Target: translation initiation factor 2 subunit beta, from Archaea (the sequence may be one domain of it): MMEYDDLVKRMEKLLPGKGEEKTRFEVPKVKGRIQGKKTMIINLKAIADFLDRDEKLLLKFLLKELGTKAIKESTHYVLTGKFSAQLINEKIDKFVNEFVKCRECKKPDTKMTKHDRINSIKCMACGAKYPIRI
Starting binder, the first baseline: SEEEEEEEEFEKILRKFLQFARKYNNPRFFAAYKYLKKQLEKNRGNLKKFLKILKEQIEIFLEIVEKMKKQ

A model of the two together, with the target as the first chain:
Amino acid sequence: MMEYDDLVKRMEKLLPGKGEEKTRFEVPKVKGRIQGKKTMIINLKAIADFLDRDEKLLLKFLLKELGTKAIKESTHYVLTGKFSAQLINEKIDKFVNEFVKCRECKKPDTKMTKHDRINSIKCMACGAKYPIRI
Amino acid sequence: SEEEEEEEEFEKILRKFLQFARKYNNPRFFAAYKYLKKQLEKNRGNLKKFLKILKEQIEIFLEIVEKMKKQ
Repeated sequence: MMEYDDLVKRMEKLLPGKGEEKTRFEVPKVKGRIQGKKTMIINLKAIADFLDRDEKLLLKFLLKELGTKAIKESTHYVLTGKFSAQLINEKIDKFVNEFVKCRECKKPDTKMTKHDRINSIKCMACGAKYPIRI
Repeated sequence: SEEEEEEEEFEKILRKFLQFARKYNNPRFFAAYKYLKKQLEKNRGNLKKFLKILKEQIEIFLEIVEKMKKQ
């Protein structure tokens, strides 16, 4: 009991205060290569984890934006077609701006919820909640 | 209800793990966050068990952060 409260207080002293602008939100860049007529992405899970989003949801969005399909091989994805890292990162940035950053306050402290087949964004910074289509 | 309010307090603590994971881009913090999120969902009927798990993860977190400061 006292040990738990002390642990939480120690943890909180290491965080920036609420509303501090010094917390950086730098989305990891895609890693991979073009190989023949295909594109390999090796770090999609790491990007999804950084965004606090489902990997399959991020993949589905990316494939729709690129107009292609993918197969999963072990821990990476192989997309049909040649796509530069720059292009893929631009599509991921679009995902972030539309579905990760709060529509109202623009902070990335958001989560996606699903209720009765409706996806919504809940902002944990400003409390906004709104439906989305993805 | 009291349980729903306690669960919300735990979720606030979990988001602190996510904040650290993003700041340091450290896979251990992302793994801890995802593990705790799963455990909170799994232990809704037994938040005393979740509290023990959370306490252990905070202890590990503090140890990791202290090692980072020594470098």

The structures and binding effects described here are computed, and however plausible they look, none has been measured.

### K55→M

K55 lies on the binder's third helix, where its long side chain packs against E3 and L7 of the target. This candidate trades its charged end for the uncharged, flexible side chain of methionine. The replacement is predicted to be harmless, with no clear gain, so the baseline stays as it is. M55 keeps both contacts and adds the target's Y4. The likely reason for the small effect is that lysine's carbon chain already does much of the same greasy work.

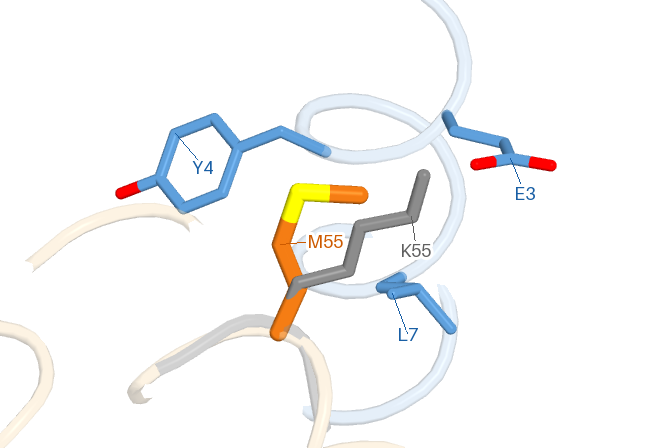
Close-up of K55→M, with the old side chain in gray, the new one in orange and the target's E3, Y4 and L7 in blue. In every panel, a dashed line is a polar contact in that particular model; only those that persist from model to model count as bonds in the text.

### F10→A, F20→H and R22→T

All three replacements fall on the first helix. F10 only grazes the target's Y4, while F20 packs on L14 and L15. R22 does more: it packs on the target's F25 and F50 and hydrogen-bonds to the backbone of F50, L51 and P108. Predicted affinity falls heavily, and the baseline is kept. The model no longer settles on a definite placement for the binder, so no new contacts can be read. A plausible cause is the combined loss of two aromatic rings and a long, charged side chain, but the candidate cannot say which loss matters most.

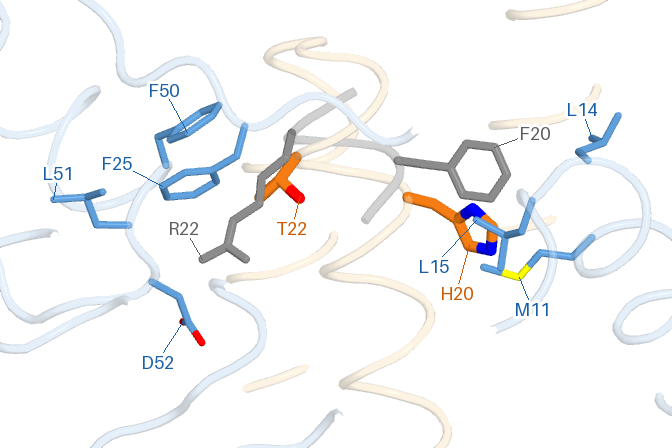
Close-up of R22→T and F20→H, laid onto the baseline's pose, with the target's L14, L15, F25 and F50 among the residues drawn.

### K69→M

K69 sits near the end of the third helix and makes only slight contact with the target's L14. Methionine here is predicted to leave binding about where it was, and the baseline does not change. M69 does pack on L14, as a nonpolar side chain beside a leucine might. At this outlying position, the added contact is probably too small to count for much.

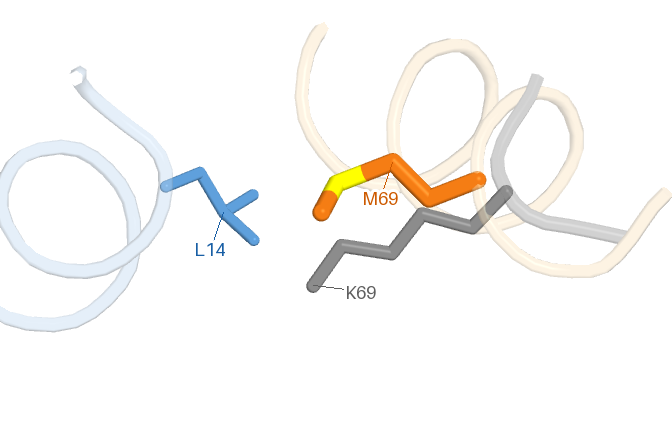
Close-up of K69→M beside the target's L14.

### L51→K

L51, at the start of the third helix, packs on the target's Y4. The replacement puts a positive charge at the end of a longer chain. No real change in binding is predicted, and L51 stays in the baseline. K51 still packs on Y4, although the binder's L62 loses its contact with the target's L7. Lysine's carbon chain can probably cover the tyrosine much as leucine does.

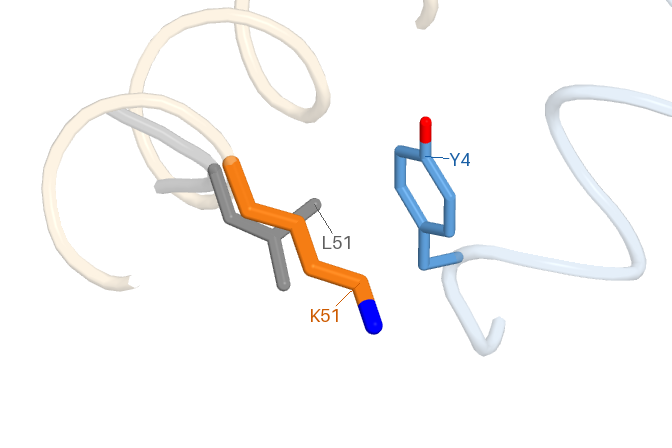
Close-up of L51→K against the target's Y4.

### K34→P, I58→Q and E59→F

K34, on the second helix, forms a salt bridge with the target's D49 and packs on it, though the like-charged K45 is close by. On the third helix, I58 packs on the target's Y4, L7 and M11, and its neighbor E59 packs on L7. Together, the three replacements are predicted to be very harmful, and none is carried forward. Again the binder has no dependable modelled placement. Proline tends to disrupt a helix, and glutamine brings polarity to a greasy contact; either could contribute, but the candidate does not separate them.

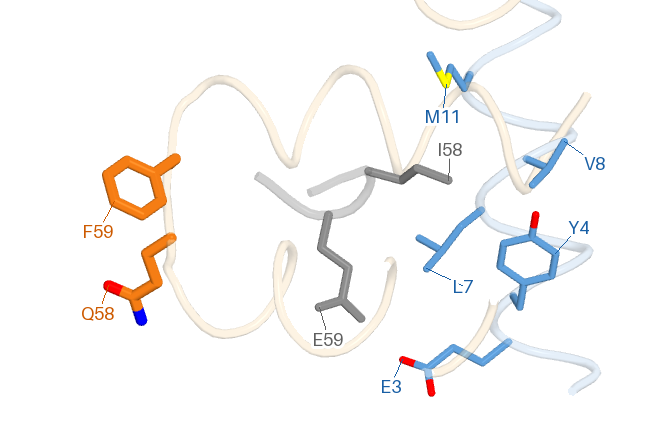
Close-up of I58→Q and E59→F, laid onto the baseline's pose, with the target's Y4, L7 and M11 among the residues drawn.

### R15→F, E59→W and F61→E

R15, on the first helix, packs on the target's M124. On the third, E59 packs on L7 and F61 on M11 and L14. This candidate therefore adds two aromatic rings and swaps a third for a negative charge. The net predicted effect is close to nil, and the baseline stands. F15 packs on D109 as well as M124, and W59 keeps L7, but E61 has no lasting contact with the target. Gains and losses may cancel here, so the result does not show that each replacement is neutral alone.

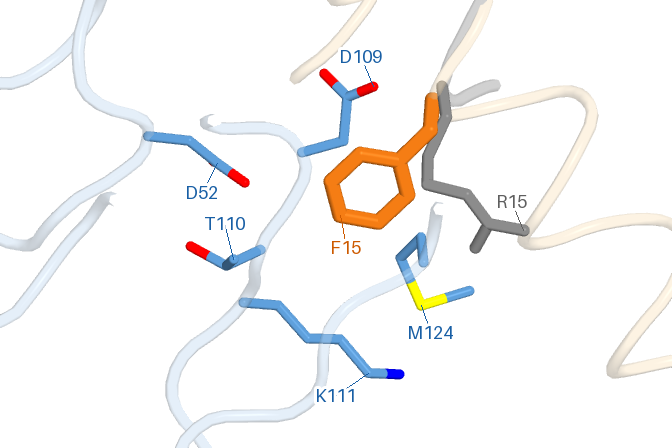
Close-up of R15→F near the target's D109 and M124.

### F20→I

F20 returns, this time changed alone. In the baseline its ring packs on the target's L14 and L15; isoleucine is smaller and branched, but just as nonpolar. The replacement is predicted to strengthen binding, a plain gain, and I20 enters the baseline. It packs on M11 as well as L14 and L15, and K23 now hydrogen-bonds to the backbone of the target's L14. Two contacts on the third helix are lost: L62 with the target's L7, and the salt bridge from E66 to R10. A compact aliphatic side chain probably suits this cluster of nonpolar target residues better than a flat ring.

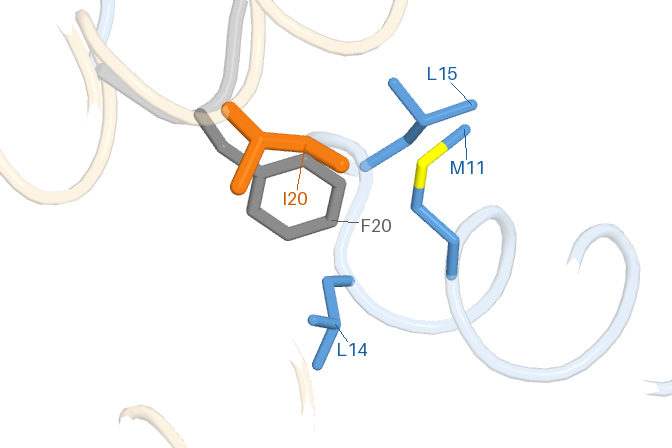
Close-up of F20→I among the target's M11, L14 and L15.

### K55→M, on the new baseline

The same replacement is now tried beside I20. In this baseline K55 packs on the target's Y4 and L7. Once more, the candidate is predicted to bind about as well as before, and K55 is retained. M55 touches E3, Y4 and L7, the same three residues as in its first appearance. Either side chain seems able to cover this patch, which fits the earlier result.

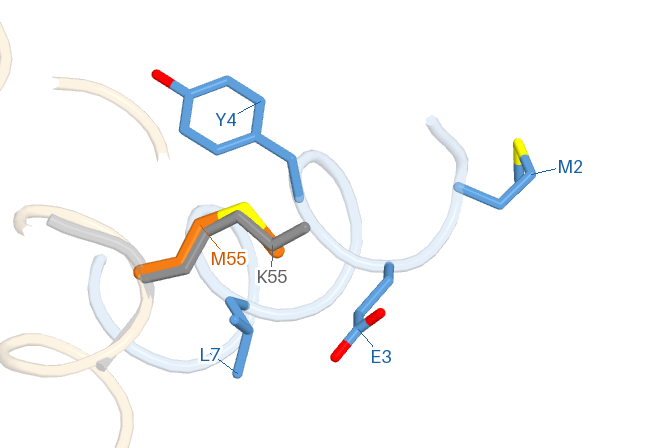
Close-up of K55→M in the updated design, with the target's E3, Y4 and L7 among the residues drawn.

### I13→V, I58→M and E59→R

I13, on the first helix, packs on the target's V8. Across on the third, I58 packs on L7 and M11, and E59 on L7. The candidate trims the first side chain, makes the second more flexible and reverses the charge of the third. Binding is predicted to be stronger, again by a plain margin, and all three replacements join the baseline. V13 makes only light contact, whereas M58 packs on Y4, L7, V8 and M11. R59 keeps L7 and forms a salt bridge with the target's E3. Nearby, E9 gains a hydrogen bond to Y4, and F10 packs on that same tyrosine. The opposite charges of R59 and E3 offer a likely reason, though the gain belongs to the set and cannot be assigned to one member.

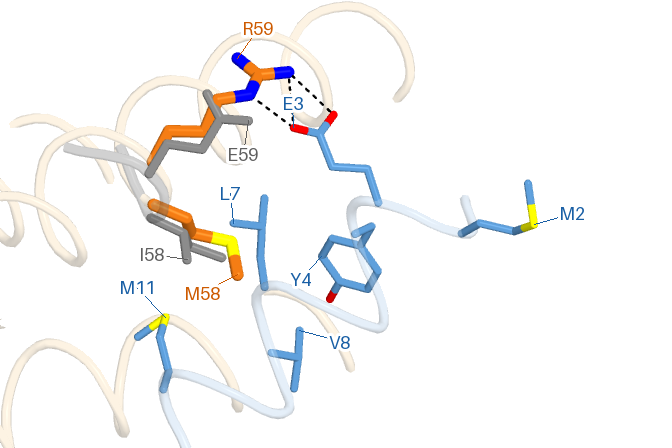
Close-up of I58→M and E59→R, with the target's E3, Y4, L7 and M11 among the residues drawn.

### E9→W

E9, near the start of the first helix, now hydrogen-bonds to the target's Y4. Tryptophan offers a large aromatic surface in its place. The candidate is predicted to bind more weakly, so E9 stays. W9 does pack on Y4, but the hydrogen bond is gone, and so are the contacts of F10 with Y4 and of L62 with L7. R15 gains a salt bridge with the target's D109, which evidently does not make up the difference. The extra ring probably costs more contact around it than it brings.

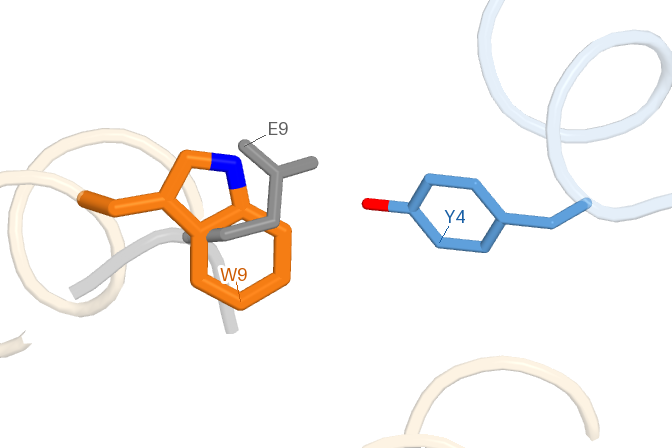
Close-up of E9→W against the target's Y4.

### E9→V, R22→E and F30→H

E9 still hydrogen-bonds to the target's Y4. R22 packs on F25 and F50 and hydrogen-bonds to the backbone of F50, while F30, on the second helix, packs on D49 and F50. A large predicted loss follows, and all three original residues remain. The model gives no reliable placement from which to read new contacts. Reversing the charge at R22 and making F30 more polar both plausibly disturb the region around F50, but their shares are unknown.

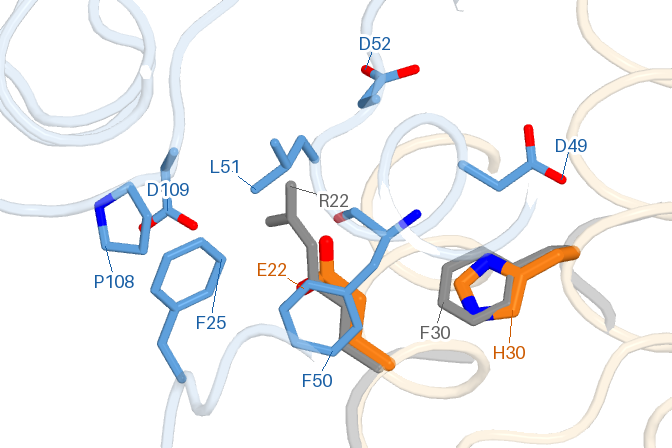
Close-up of R22→E and F30→H, laid onto the baseline's pose, with the target's F25, D49 and F50 among the residues drawn.

### K34→N

K34 is tested alone, with its salt bridge to the target's D49 intact and K45 still close by. Asparagine is shorter and uncharged. Predicted affinity neither rises nor falls noticeably, and the baseline keeps its lysine. N34 replaces the salt bridge with a hydrogen bond to D49. That polar link, together with relief from the like charge of K45, may offset the lost attraction.

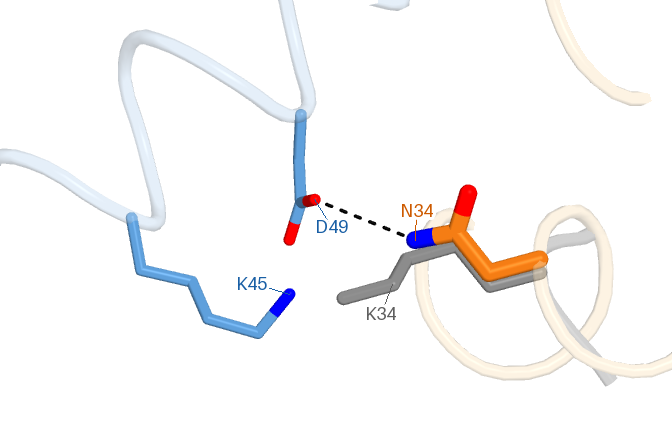
Close-up of K34→N near the target's K45 and D49.

### L51→M

L51 still packs on the target's Y4, and methionine is another nonpolar side chain, only more flexible. The swap is predicted to be harmless, without being an improvement, so leucine remains. M51 packs on Y4 too. With lysine also tolerated here, the position seems to ask for little beyond some carbon chain against the tyrosine.

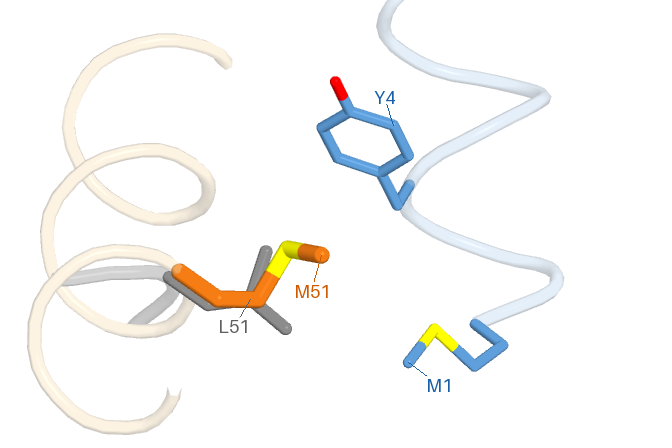
Close-up of L51→M, with the target's M1 and Y4.

### S1→G

S1 is the first residue of the binder, in a loop, and has no lasting contact with the target. Glycine removes its small side chain. Binding is predicted to be essentially unchanged, and the serine stays. G1 does not reach the target either, which is probably why nothing shifts.

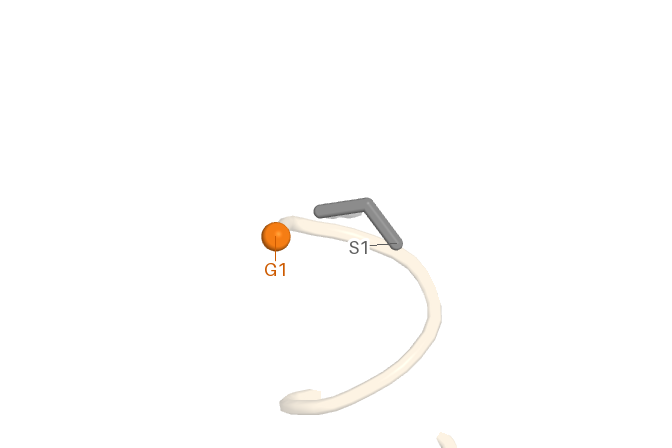
Close-up of S1→G, where no target residue is near enough to be drawn.

### E9→V

Valine is now tried at E9 by itself, replacing the side chain that hydrogen-bonds to the target's Y4. The replacement is predicted to weaken binding, and E9 is kept. V9 only skims Y4, and F10 loses its packing there. As with tryptophan, the hydrogen bond disappears, so a polar partner for the tyrosine is probably worth keeping.

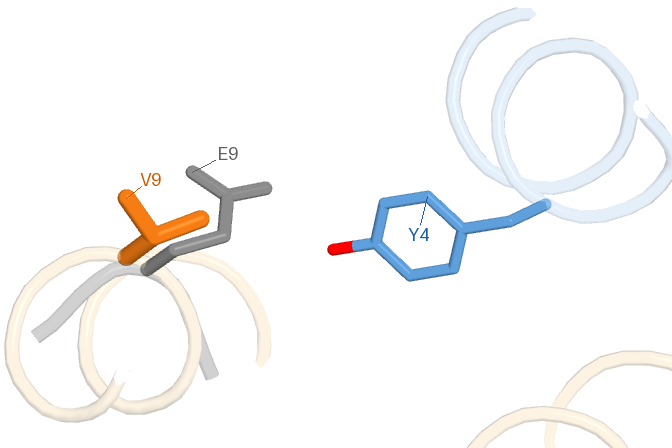
Close-up of E9→V against the target's Y4.

### K37→Y

K37, on the second helix, forms a salt bridge with the target's D52. Tyrosine gives up the charge for an aromatic ring. The outcome is a predicted draw, and K37 remains in the baseline. Y37 packs on the target's K111 instead, while E11 picks up a salt bridge with K122 and K34 loses its packing on D49. New contacts probably balance the lost charge pair.

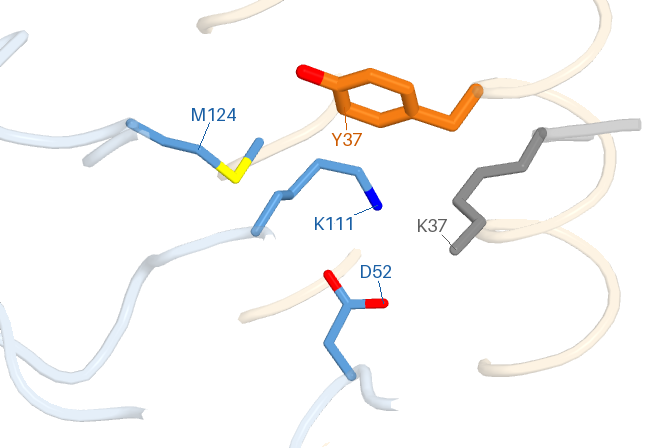
Close-up of K37→Y, with the target's D52, K111 and M124.

### R15→Y

R15 packs on the target's M124. Tyrosine can pack there too and also offers a polar group. Predicted binding holds steady, with no case for changing the baseline. Y15 packs on M124 and D109 and hydrogen-bonds to D109, and R22 regains hydrogen bonds to the backbone of L51 and P108. The contacts do not explain why these additions bring no predicted gain.

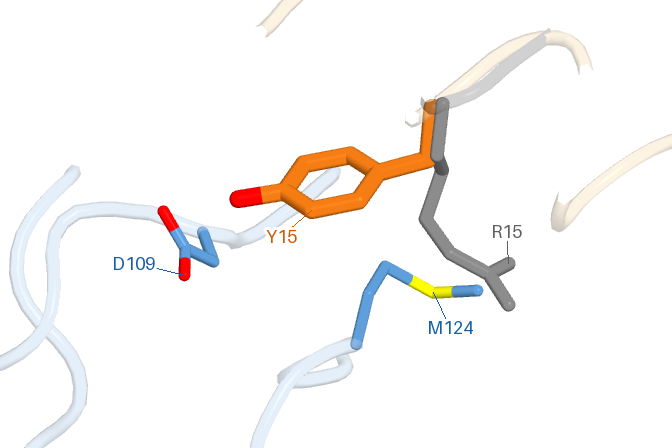
Close-up of R15→Y near the target's D109 and M124.

### F61→L

F61, on the third helix, now makes only light contact with the target's M11 and L14. Leucine is smaller but still nonpolar. The candidate is predicted to bind more tightly, by a plain margin, and L61 joins the baseline. Its own contacts are as light as before, so they do not explain the gain; a better fit for a smaller side chain is only a possibility.

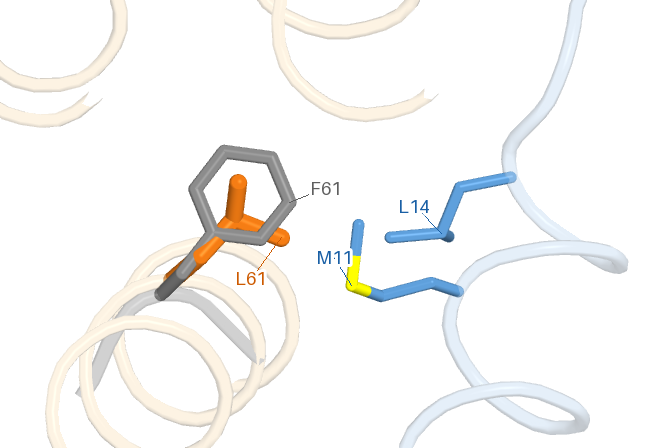
Close-up of F61→L beside the target's M11 and L14.

### The final design

This last baseline is the best design overall, with a large predicted gain over the start. It carries I13→V, F20→I, I58→M, E59→R and F61→L.

Final binder: SEEEEEEEEFEKVLRKFLQIARKYNNPRFFAAYKYLKKQLEKNRGNLKKFLKILKEQMRILLEIVEKMKKQ

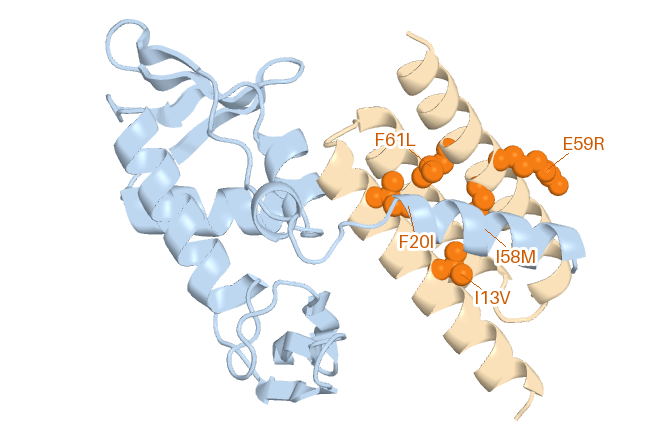
The whole final complex, with the target in pale blue, the binder in pale orange and the side chains that differ from the start shown as orange spheres.

### What this target wants from a binder

The predictions favor a nonpolar core facing the target's Y4, L7, M11, L14 and L15. At position 20, isoleucine is the clear preference over phenylalanine; histidine appears only in a failed combination. Position 61 favors leucine, although its contacts stay light. Methionine at 58 belongs to a successful set and glutamine to a failed one, which suggests a nonpolar side chain without proving it.

Around that core, charge and polarity should match the target. E9 is worth keeping for its hydrogen bond to Y4, since both tryptophan and valine are predicted to weaken binding. R59 pairs with the target's E3, but its gain came with two other replacements. R22 and F30 meet the target around F50 and are best left alone: every candidate that changes either is predicted to fail badly, though always alongside other replacements.

Positions 15, 34, 37, 51 and 55 look more forgiving, as single replacements there make little predicted difference. That freedom has limits: proline at 34 appears only in a failed combination and is a poor risk within a helix. Above all, the predictions advise against adding bulk for its own sake, or removing several anchoring side chains at once.